# Redesigning a Minibinder for a STAS Protein, Swap by Swap

The target is a sulfate transporter/antisigma-factor antagonist STAS protein from Planctomycetaceae; the chain shown may be one domain of it.

Target sequence: MIQTSYETEVEADTIVVGFREISRFYCDGLGQELQAELEREEFARCKHILVDCEQLHYANSQFVEVLLRLSRLCEEKEGRFALCCLQDFLQQVFQVTRLESRWPVYASRDAALTELNGS

Starting binder, 64 residues: SNYFFDLLMALMSPEMRKEYFKELREVYKEAEEKGMSEEELEEAILELMDKYFFKVVEELKKQQ

Folding the sequences together gives this model.
């Protein structure tokens, strides 16, 4: 049985993707599934994607694959990709891998949405 | 179609890349010997990439 590990919603021109703890035994290509979901008509007009990490205290290489895939989708739409609410573990991973210089990271969802939708 | 693989290759030292590919060959050899399904092989490869991602994170921490 596949368990849904994310939620999506629309805020103006931004799709907000919220993740819950991702299972280490998950092998079914979550990134591919999410990309297909975000290409559906109800999301087609949104150019920006915000990943809200408030509920995410652990992540693995599959999570990073998802982020890379979503950022490519934004590039194709000429939109912007950002994250918010990184917890301690992910902050450290982003710092040492320099992912924090690749994508904007905001302290709060509201700050991120203001910046993404305010242009 | 595996953007993470490209990132991992870029982050690893030449020595880590050599170790990674050695283990990858062992994974394929074991899969053949045990008659692993495509799903089992894919899962083993993902676990290997995950292992090396955390090895890279630990190595980069030492450089700070």
């Amino acid at each position: 049985m596949i368990q849904t590990s994310y939620e999506t919603e629309v805020e103006a021109d931004t799709i907000v993707v919220g993740f819950r703890e991702i299972s280490r035994f998950y092998c079914d290509g979550l990134g591919q599934e999410l990309q297909a979901e975000l290409e559906r008509e109800e999301f087609a007009r949104c150019k920006h994607i915000l990943v809200d990490c408030e509920q995410l205290h652990y992540a693995n290489s599959q999570f990073v694959e998802v982020l890379l895939r979503l950022s490519r989708l934004c590039e194709e739409k000429e939109g912007r990709f950002a994250l918010c609410c990184l917890q301690d573990f992910l902050q450290q991973v982003f710092q040492v891998t320099r992912l924090e210089s690749r994508w904007p990271v905001y302290a709060s969802r509201d700050a991120a949405l203001t910046e993404l939708n305010g242009s | 179609s595996n953007y993470f693989f490209d990132l991992l290759m870029a982050l690893m030292s030449p020595e880590m890349r050599k170790e990674y590919f050695k283990e990858l060959r062992e994974v394929y050899k074991e899969a053949e010997e045990k008659g692993m399904s495509e799903e089992e092989l894919e899962e083993a490869i993902l676990e290997l990439m995950d292992k090396y991602f955390f090895k890279v994170v630990e190595e980069l921490k030492k450089q700070q």

Everything said here about binding, structures and outcomes alike, comes from computer prediction, not from measurement.

## 1. Aspartate 50 to glutamine

The starting design is the first running best. On its third helix, the side chain of Asp50 hydrogen-bonds to both the backbone and the side chain of the target's Ser61. Glutamine can also hydrogen-bond, but it is longer and uncharged. Can it take over?

The swap is computed to be strongly unfavorable, so aspartate stays. With Gln50 the model no longer settles on a reliable binding arrangement, leaving no new contacts to read. A likely reason is that the shorter, negatively charged side chain suits Ser61 better than a longer, neutral one.

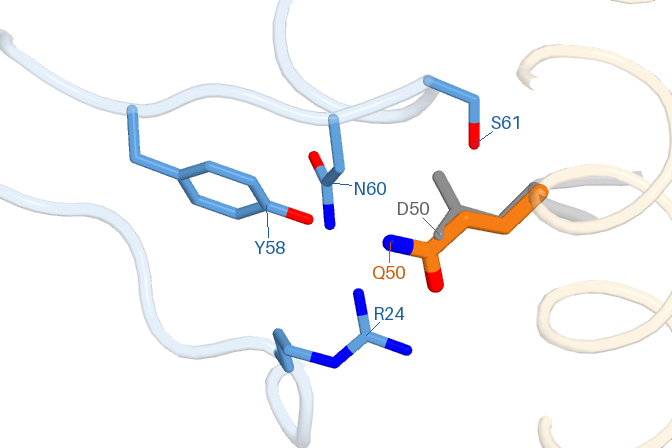
Asp50 (gray) and its replacement glutamine (orange), laid onto the earlier design's pose, near target residues Arg24, Tyr58, Asn60 and Ser61 (blue). The close-ups each come from a single predicted structure, whose polar contacts are dashed; only those that persist from model to model count as bonds in the text.

## 2. Lysine 61 to glutamate

Further along helix 3, the binder's Lys61 lies against the target's Gln92 and hydrogen-bonds to it. What happens when its positive charge becomes a negative one?

This is computed to be unfavorable, and Lys61 is kept. The predicted pose becomes uncertain, so any contacts of Glu61 can't be trusted. Gln92 is neutral and could hydrogen-bond with either side chain, so the contacts don't explain the loss.

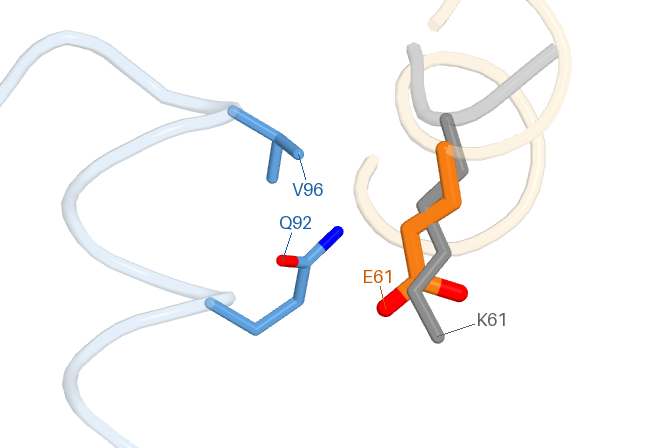
Lysine 61 to glutamate, with target residues Gln92 and Val96.

## 3. Leucine 11 to valine

Leu11, on the binder's first helix, packs against the target's Thr97. Valine is just as greasy but one carbon shorter. Does that small trim matter?

The model answers with a large change: the swap is computed to be strongly unfavorable. The running best keeps Leu11, since the valine version gives no dependable pose. Valine's shorter reach toward Thr97 is a plausible cause.

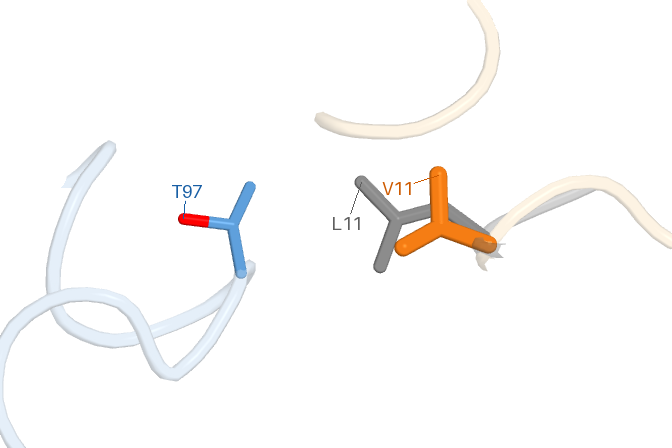
Leucine 11 to valine, laid onto the earlier design's pose, with target residue Thr97.

## 4. Leucine 7 to isoleucine

One helical turn before Leu11, the binder's Leu7 packs on the target's Leu68. Isoleucine has the same number of carbons, but branches closer to the backbone. Is equal size and greasiness enough?

Apparently not, as the swap is computed to be strongly unfavorable and Leu7 remains. Confidence in the docked arrangement is lost here too. Since size and polarity hardly differ, the changed shape is the likeliest reason, though the contacts can't confirm it.

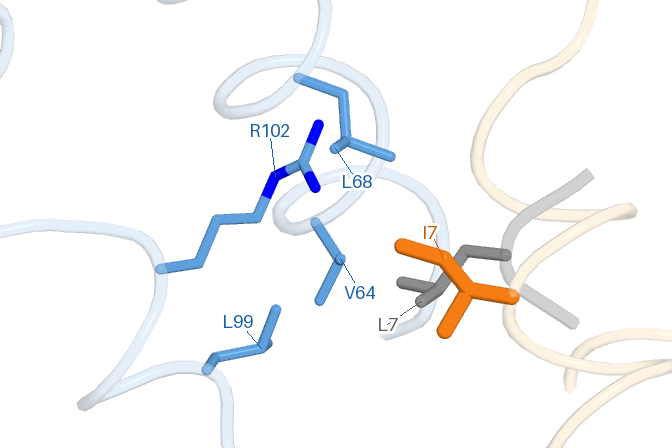
Leucine 7 to isoleucine, with target residues Val64, Leu68, Leu99 and Arg102.

## 5. Leucine 7 to phenylalanine

The same position now receives a larger, aromatic side chain. The binder's Leu7 still touches only the target's Leu68. Is there room for a ring, or does it crowd the interface?

The swap is computed to be favorable, and Phe7 enters the running best. It packs on the target's Val64, Leu68, Thr97 and Leu99. Nearby, the binder's Tyr3 gains a hydrogen bond to Arg72, and its Phe4 now reaches Leu68. The bigger greasy surface probably helps by covering more of this greasy patch.

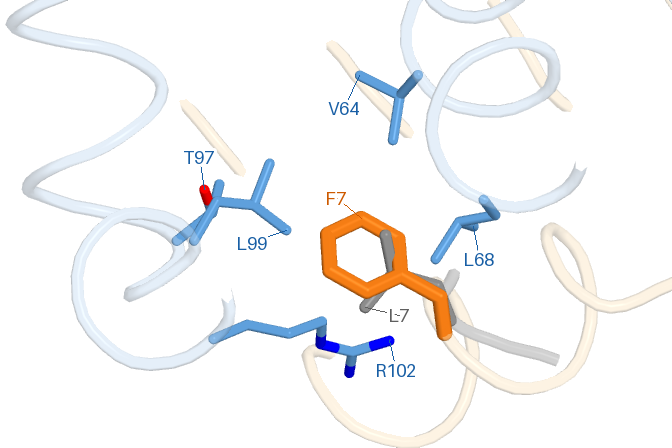
Leucine 7 to phenylalanine, with target residues Val64, Leu68, Thr97, Leu99 and Arg102.

## 6. Tyrosine 3 to glutamate

Near the start of helix 1, the binder's Tyr3 packs on the target's Leu68 and Arg72 and hydrogen-bonds to Arg72. Glutamate gives up the aromatic ring for a negative charge. Is that a good trade beside an arginine?

It is computed to be favorable, so Glu3 joins the running best. The new side chain still packs on Leu68 and forms salt bridges with the target's Arg72 and Arg102. Phe7 loses its contact with Leu68, while the binder's Glu42 no longer sits close to the like-charged Asp28 of the target. Opposite charges meeting at position 3 offer a simple explanation.

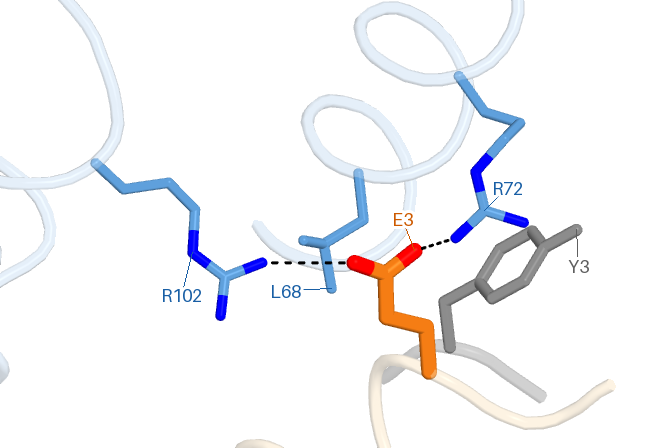
Tyrosine 3 to glutamate, with target residues Leu68, Arg72 and Arg102.

## 7. Phenylalanine 54 to glutamine

On helix 3, the binder's Phe54 packs on the target's Tyr58 and Asn60. Both of those can hydrogen-bond, so might a polar side chain serve better than a ring?

The model says no: the swap is computed to be unfavorable, and Phe54 stays. Gln54 does hydrogen-bond to Tyr58, and the neighboring Phe53 picks up Asn60. Even so, the new bond probably doesn't repay the loss of aromatic packing.

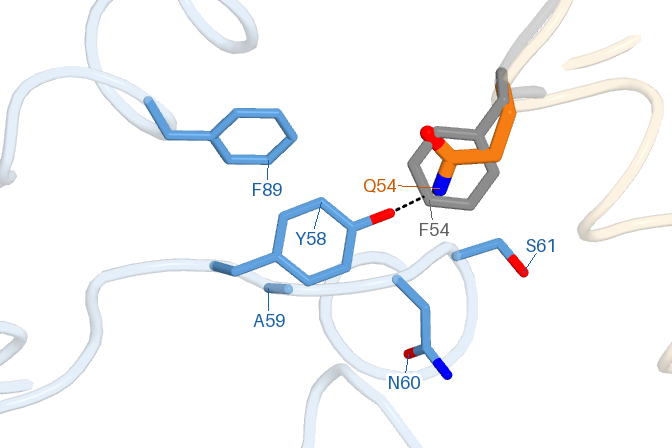
Phenylalanine 54 to glutamine, with target residues Tyr58, Ala59, Asn60, Ser61 and Phe89.

## 8. Phenylalanine 4 to tyrosine

The binder's Phe4 packs on the target's Ser61, Val64, Glu65 and Leu68. Tyrosine keeps the ring and adds a hydroxyl. Does the extra polar group find a use?

It finds a partner, yet the swap is computed to be unfavorable and is not carried forward. Tyr4 hydrogen-bonds to Ser61 and still packs on Val64, Glu65 and Leu68. Elsewhere, Phe53 gains Val93 and Phe54 gains Phe89. The contacts alone don't account for the result; one possibility is that placing a polar hydroxyl in a largely greasy spot costs more than it returns.

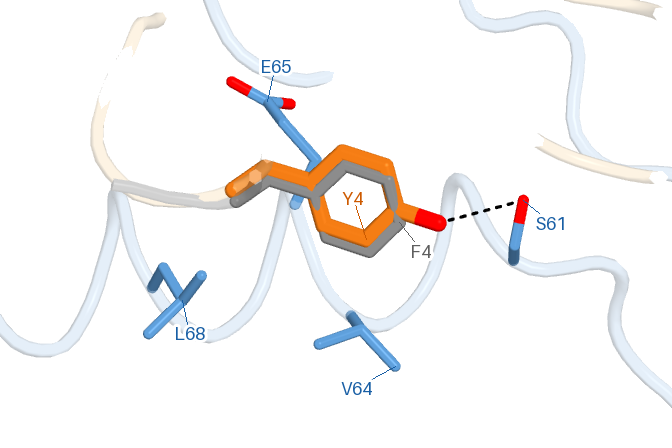
Phenylalanine 4 to tyrosine, with target residues Ser61, Val64, Glu65 and Leu68.

## 9. Phenylalanine 53 to arginine

Phe53, on helix 3, packs on the target's Ser61 and Val64. Arginine is long enough to reach across a surface, but carries a positive charge. Can this spot accept it?

The swap is computed to be strongly unfavorable, and the running best is unchanged. No trustworthy pose remains for Arg53. A charge next to greasy Val64, with no opposite charge among the residues Phe53 touches, is a likely problem.

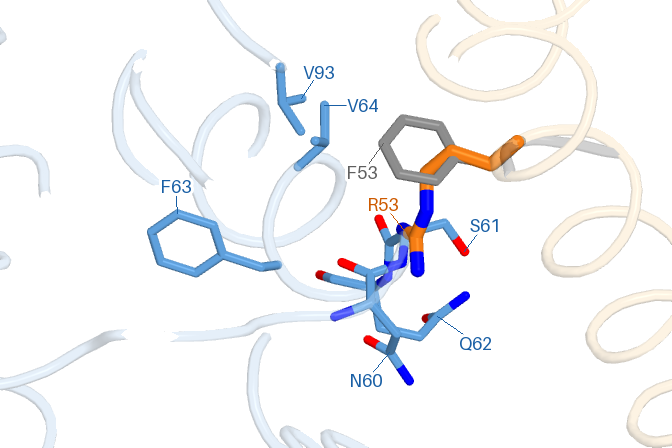
Phenylalanine 53 to arginine, laid onto the earlier design's pose, with target residues Asn60, Ser61, Gln62, Phe63, Val64 and Val93.

## 10. Phenylalanine 53 to asparagine

What if the replacement is polar but uncharged, and much smaller? Asparagine takes the place of the same Phe53, with the same contacts to Ser61 and Val64 at stake.

Removing the charge issue doesn't rescue the position: this swap, too, is computed to be strongly unfavorable. Phe53 stays, and the asparagine version lacks a reliable pose. Taken with the arginine result, this suggests that the site needs a greasy side chain.

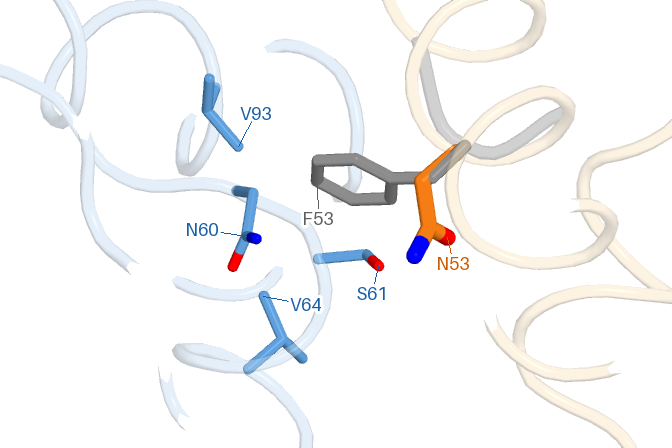
Phenylalanine 53 to asparagine, laid onto the earlier design's pose, with target residues Asn60, Ser61, Val64 and Val93.

## 11. Phenylalanine 4 to leucine, glutamate 42 to arginine, glutamate 43 to arginine

Three swaps arrive together. The binder's Phe4 packs on the target's Ser61, Val64, Glu65 and Leu68, while Glu42 and Glu43, on helix 3, make no steady contact. What do a smaller greasy residue and two reversed charges do as a set?

The set is computed to be favorable, and all three swaps enter the running best. Leu4 keeps Ser61, Val64 and Glu65. Arg42 forms a salt bridge with the target's Asp28, and Arg43 packs on Tyr26. Phe53 gains Asn60 and Val93, and Val57 also gains Val93, though Glu3 loses its salt bridge with Arg102. The new charge pairing at Asp28 probably contributes, but the round can't divide the credit.

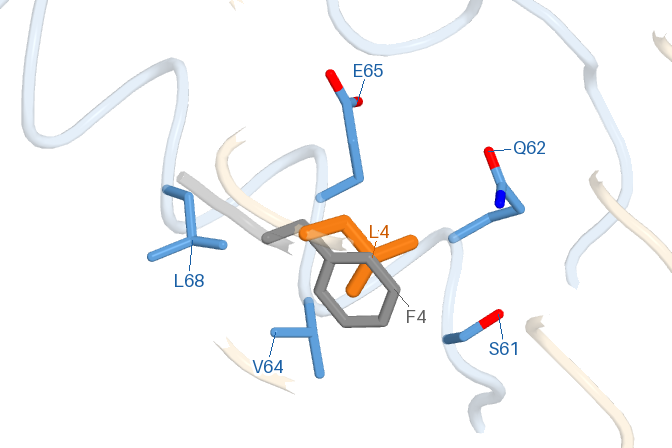
Phenylalanine 4 to leucine, with target residues Ser61, Gln62, Val64, Glu65 and Leu68.

## 12. Phenylalanine 7 to asparagine, arginine 43 to asparagine, valine 57 to isoleucine

Here the binder's Phe7 packs on the target's Val64, Thr97 and Leu99, Arg43 on Tyr26, and Val57 on Val93. Two become small and polar; the third grows by one carbon. Can the interface absorb all of this?

The combination is computed to be strongly unfavorable, and none of it is kept. The binding arrangement is no longer predicted with confidence. Losing the greasy ring at position 7 is a reasonable suspect, but the three effects are not separated.

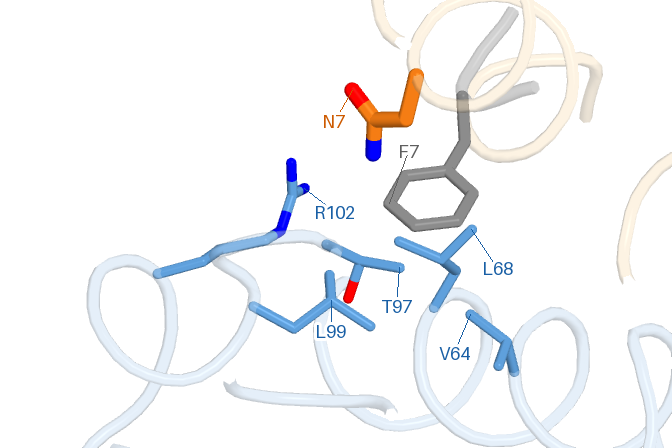
Phenylalanine 7 to asparagine, with target residues Val64, Leu68, Thr97, Leu99 and Arg102.

## 13. Methionine 9 to leucine, arginine 43 to lysine, phenylalanine 54 to glutamine

The binder's Met9 has no steady target contact, Arg43 packs on Tyr26, and Phe54 packs on Tyr58 and Asn60. Does glutamine at 54 fare differently in this newer background, with two gentler swaps beside it?

Together they are computed to be unfavorable, so the running best stands. Gln54 again hydrogen-bonds to Tyr58, Lys43 loses Tyr26, Leu9 still touches nothing steadily, and Lys61 loses Val96. The result fits the earlier cost of replacing Phe54 alone, although the other swaps may share in it.

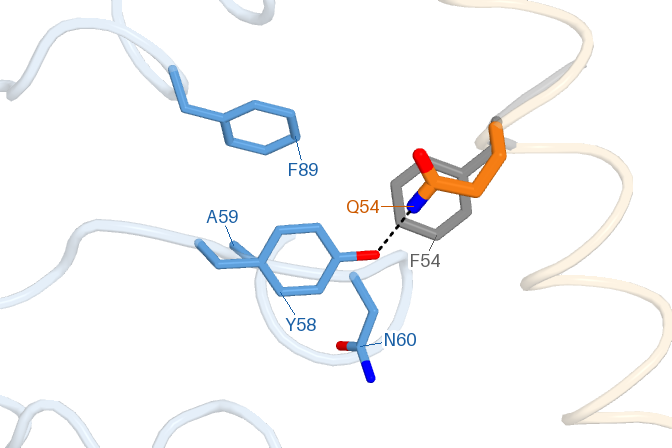
Phenylalanine 54 to glutamine, with target residues Tyr58, Ala59, Asn60 and Phe89.

## 14. Lysine 62 to alanine

Near the end of helix 3, the binder's Lys62 makes no steady contact with the target. Does cutting it back to alanine change anything?

The swap is computed to be neutral, and Lys62 is retained. Ala62 has no steady contact either, which probably explains why so little changes.

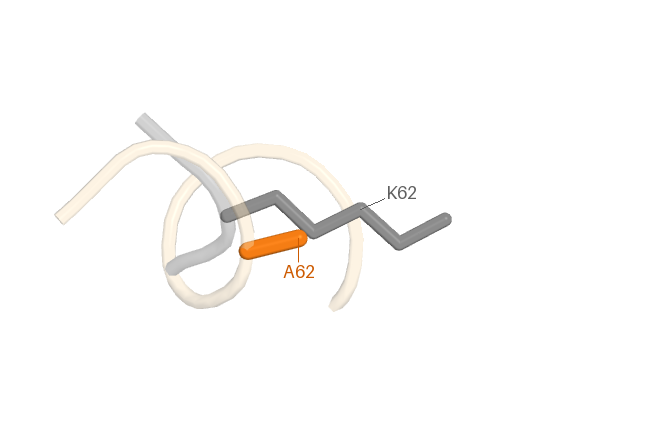
Lysine 62 to alanine, with no target residue close enough to be drawn.

## 15. Lysine 61 to isoleucine

In the running best, the binder's Lys61 packs on the target's Gln92 and Val96. Isoleucine drops the charge altogether. Is the charge needed?

Seemingly not: this swap is also computed to be neutral, and lysine remains. Ile61 packs on the same two residues, so greasy contact can likely stand in for lysine here.

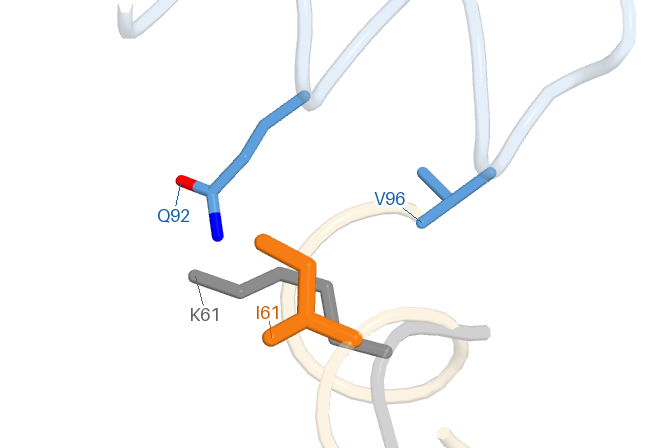
Lysine 61 to isoleucine, with target residues Gln92 and Val96.

## 16. Leucine 4 to glutamine, phenylalanine 7 to tyrosine, arginine 43 to aspartate

The binder's Leu4 packs on the target's Ser61, Val64 and Glu65, Phe7 on Val64, Thr97 and Leu99, and Arg43 on Tyr26. Each swap adds polarity or reverses charge. How much of that can the interface take?

As a group they are computed to be strongly unfavorable, and all three are dropped. The model finds no pose worth trusting. Added polarity on the greasy face of helix 1 may be to blame, but no single swap can be singled out.

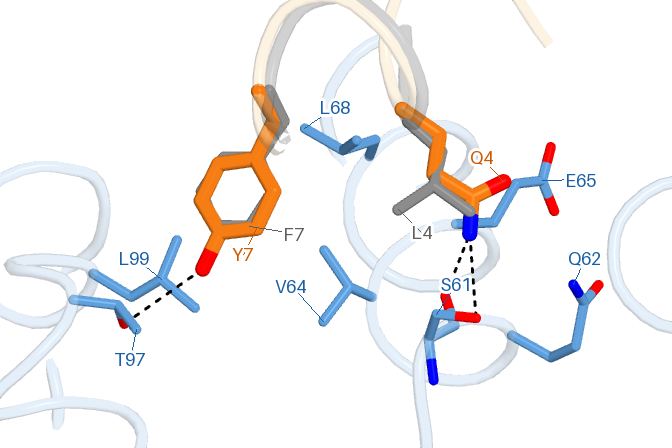
Leucine 4 to glutamine and phenylalanine 7 to tyrosine, with target residues Ser61, Gln62, Val64, Glu65, Leu68, Thr97 and Leu99.

## The overall best

The best design is the one reached in round 11. It carries Glu3, Leu4, Phe7, Arg42 and Arg43, and is computed to be far more favorable than the start.

Final binder: SNELFDFLMALMSPEMRKEYFKELREVYKEAEEKGMSEEELRRAILELMDKYFFKVVEELKKQQ

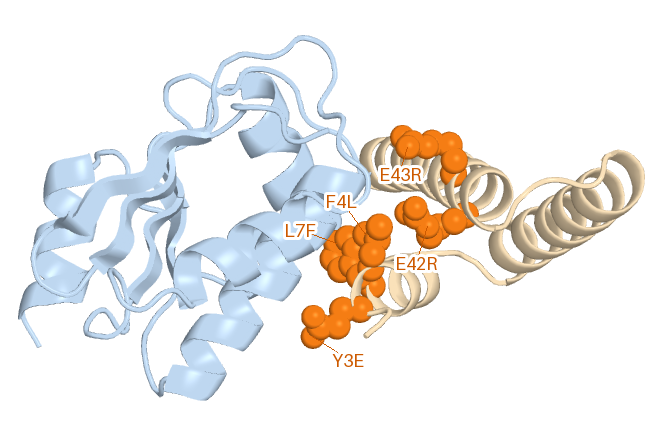
The whole final complex, with the target pale blue, the binder pale orange, and the side chains that differ from the start shown as orange spheres.

## What this target wants from a binder

The predictions favor a greasy core. On helix 1, that means phenylalanine at 7, over leucine or isoleucine, against the target's Val64, Thr97 and Leu99, and leucine rather than valine at 11. Position 4 also seems to want a purely greasy residue: tyrosine is predicted to cost there, while leucine's own share of the gain is unproven. On helix 3, phenylalanine is favored at 53 and 54, and polar replacements are best avoided.

Around that core, charge should match its partner. Glutamate at 3 suits the target's Arg72, and aspartate at 50 suits Ser61 better than glutamine does. Arginine at 42 faces Asp28 sensibly, but it and Arg43 were tested only alongside other swaps. Position 61 accepts lysine or isoleucine but not glutamate, and position 62 tolerates alanine.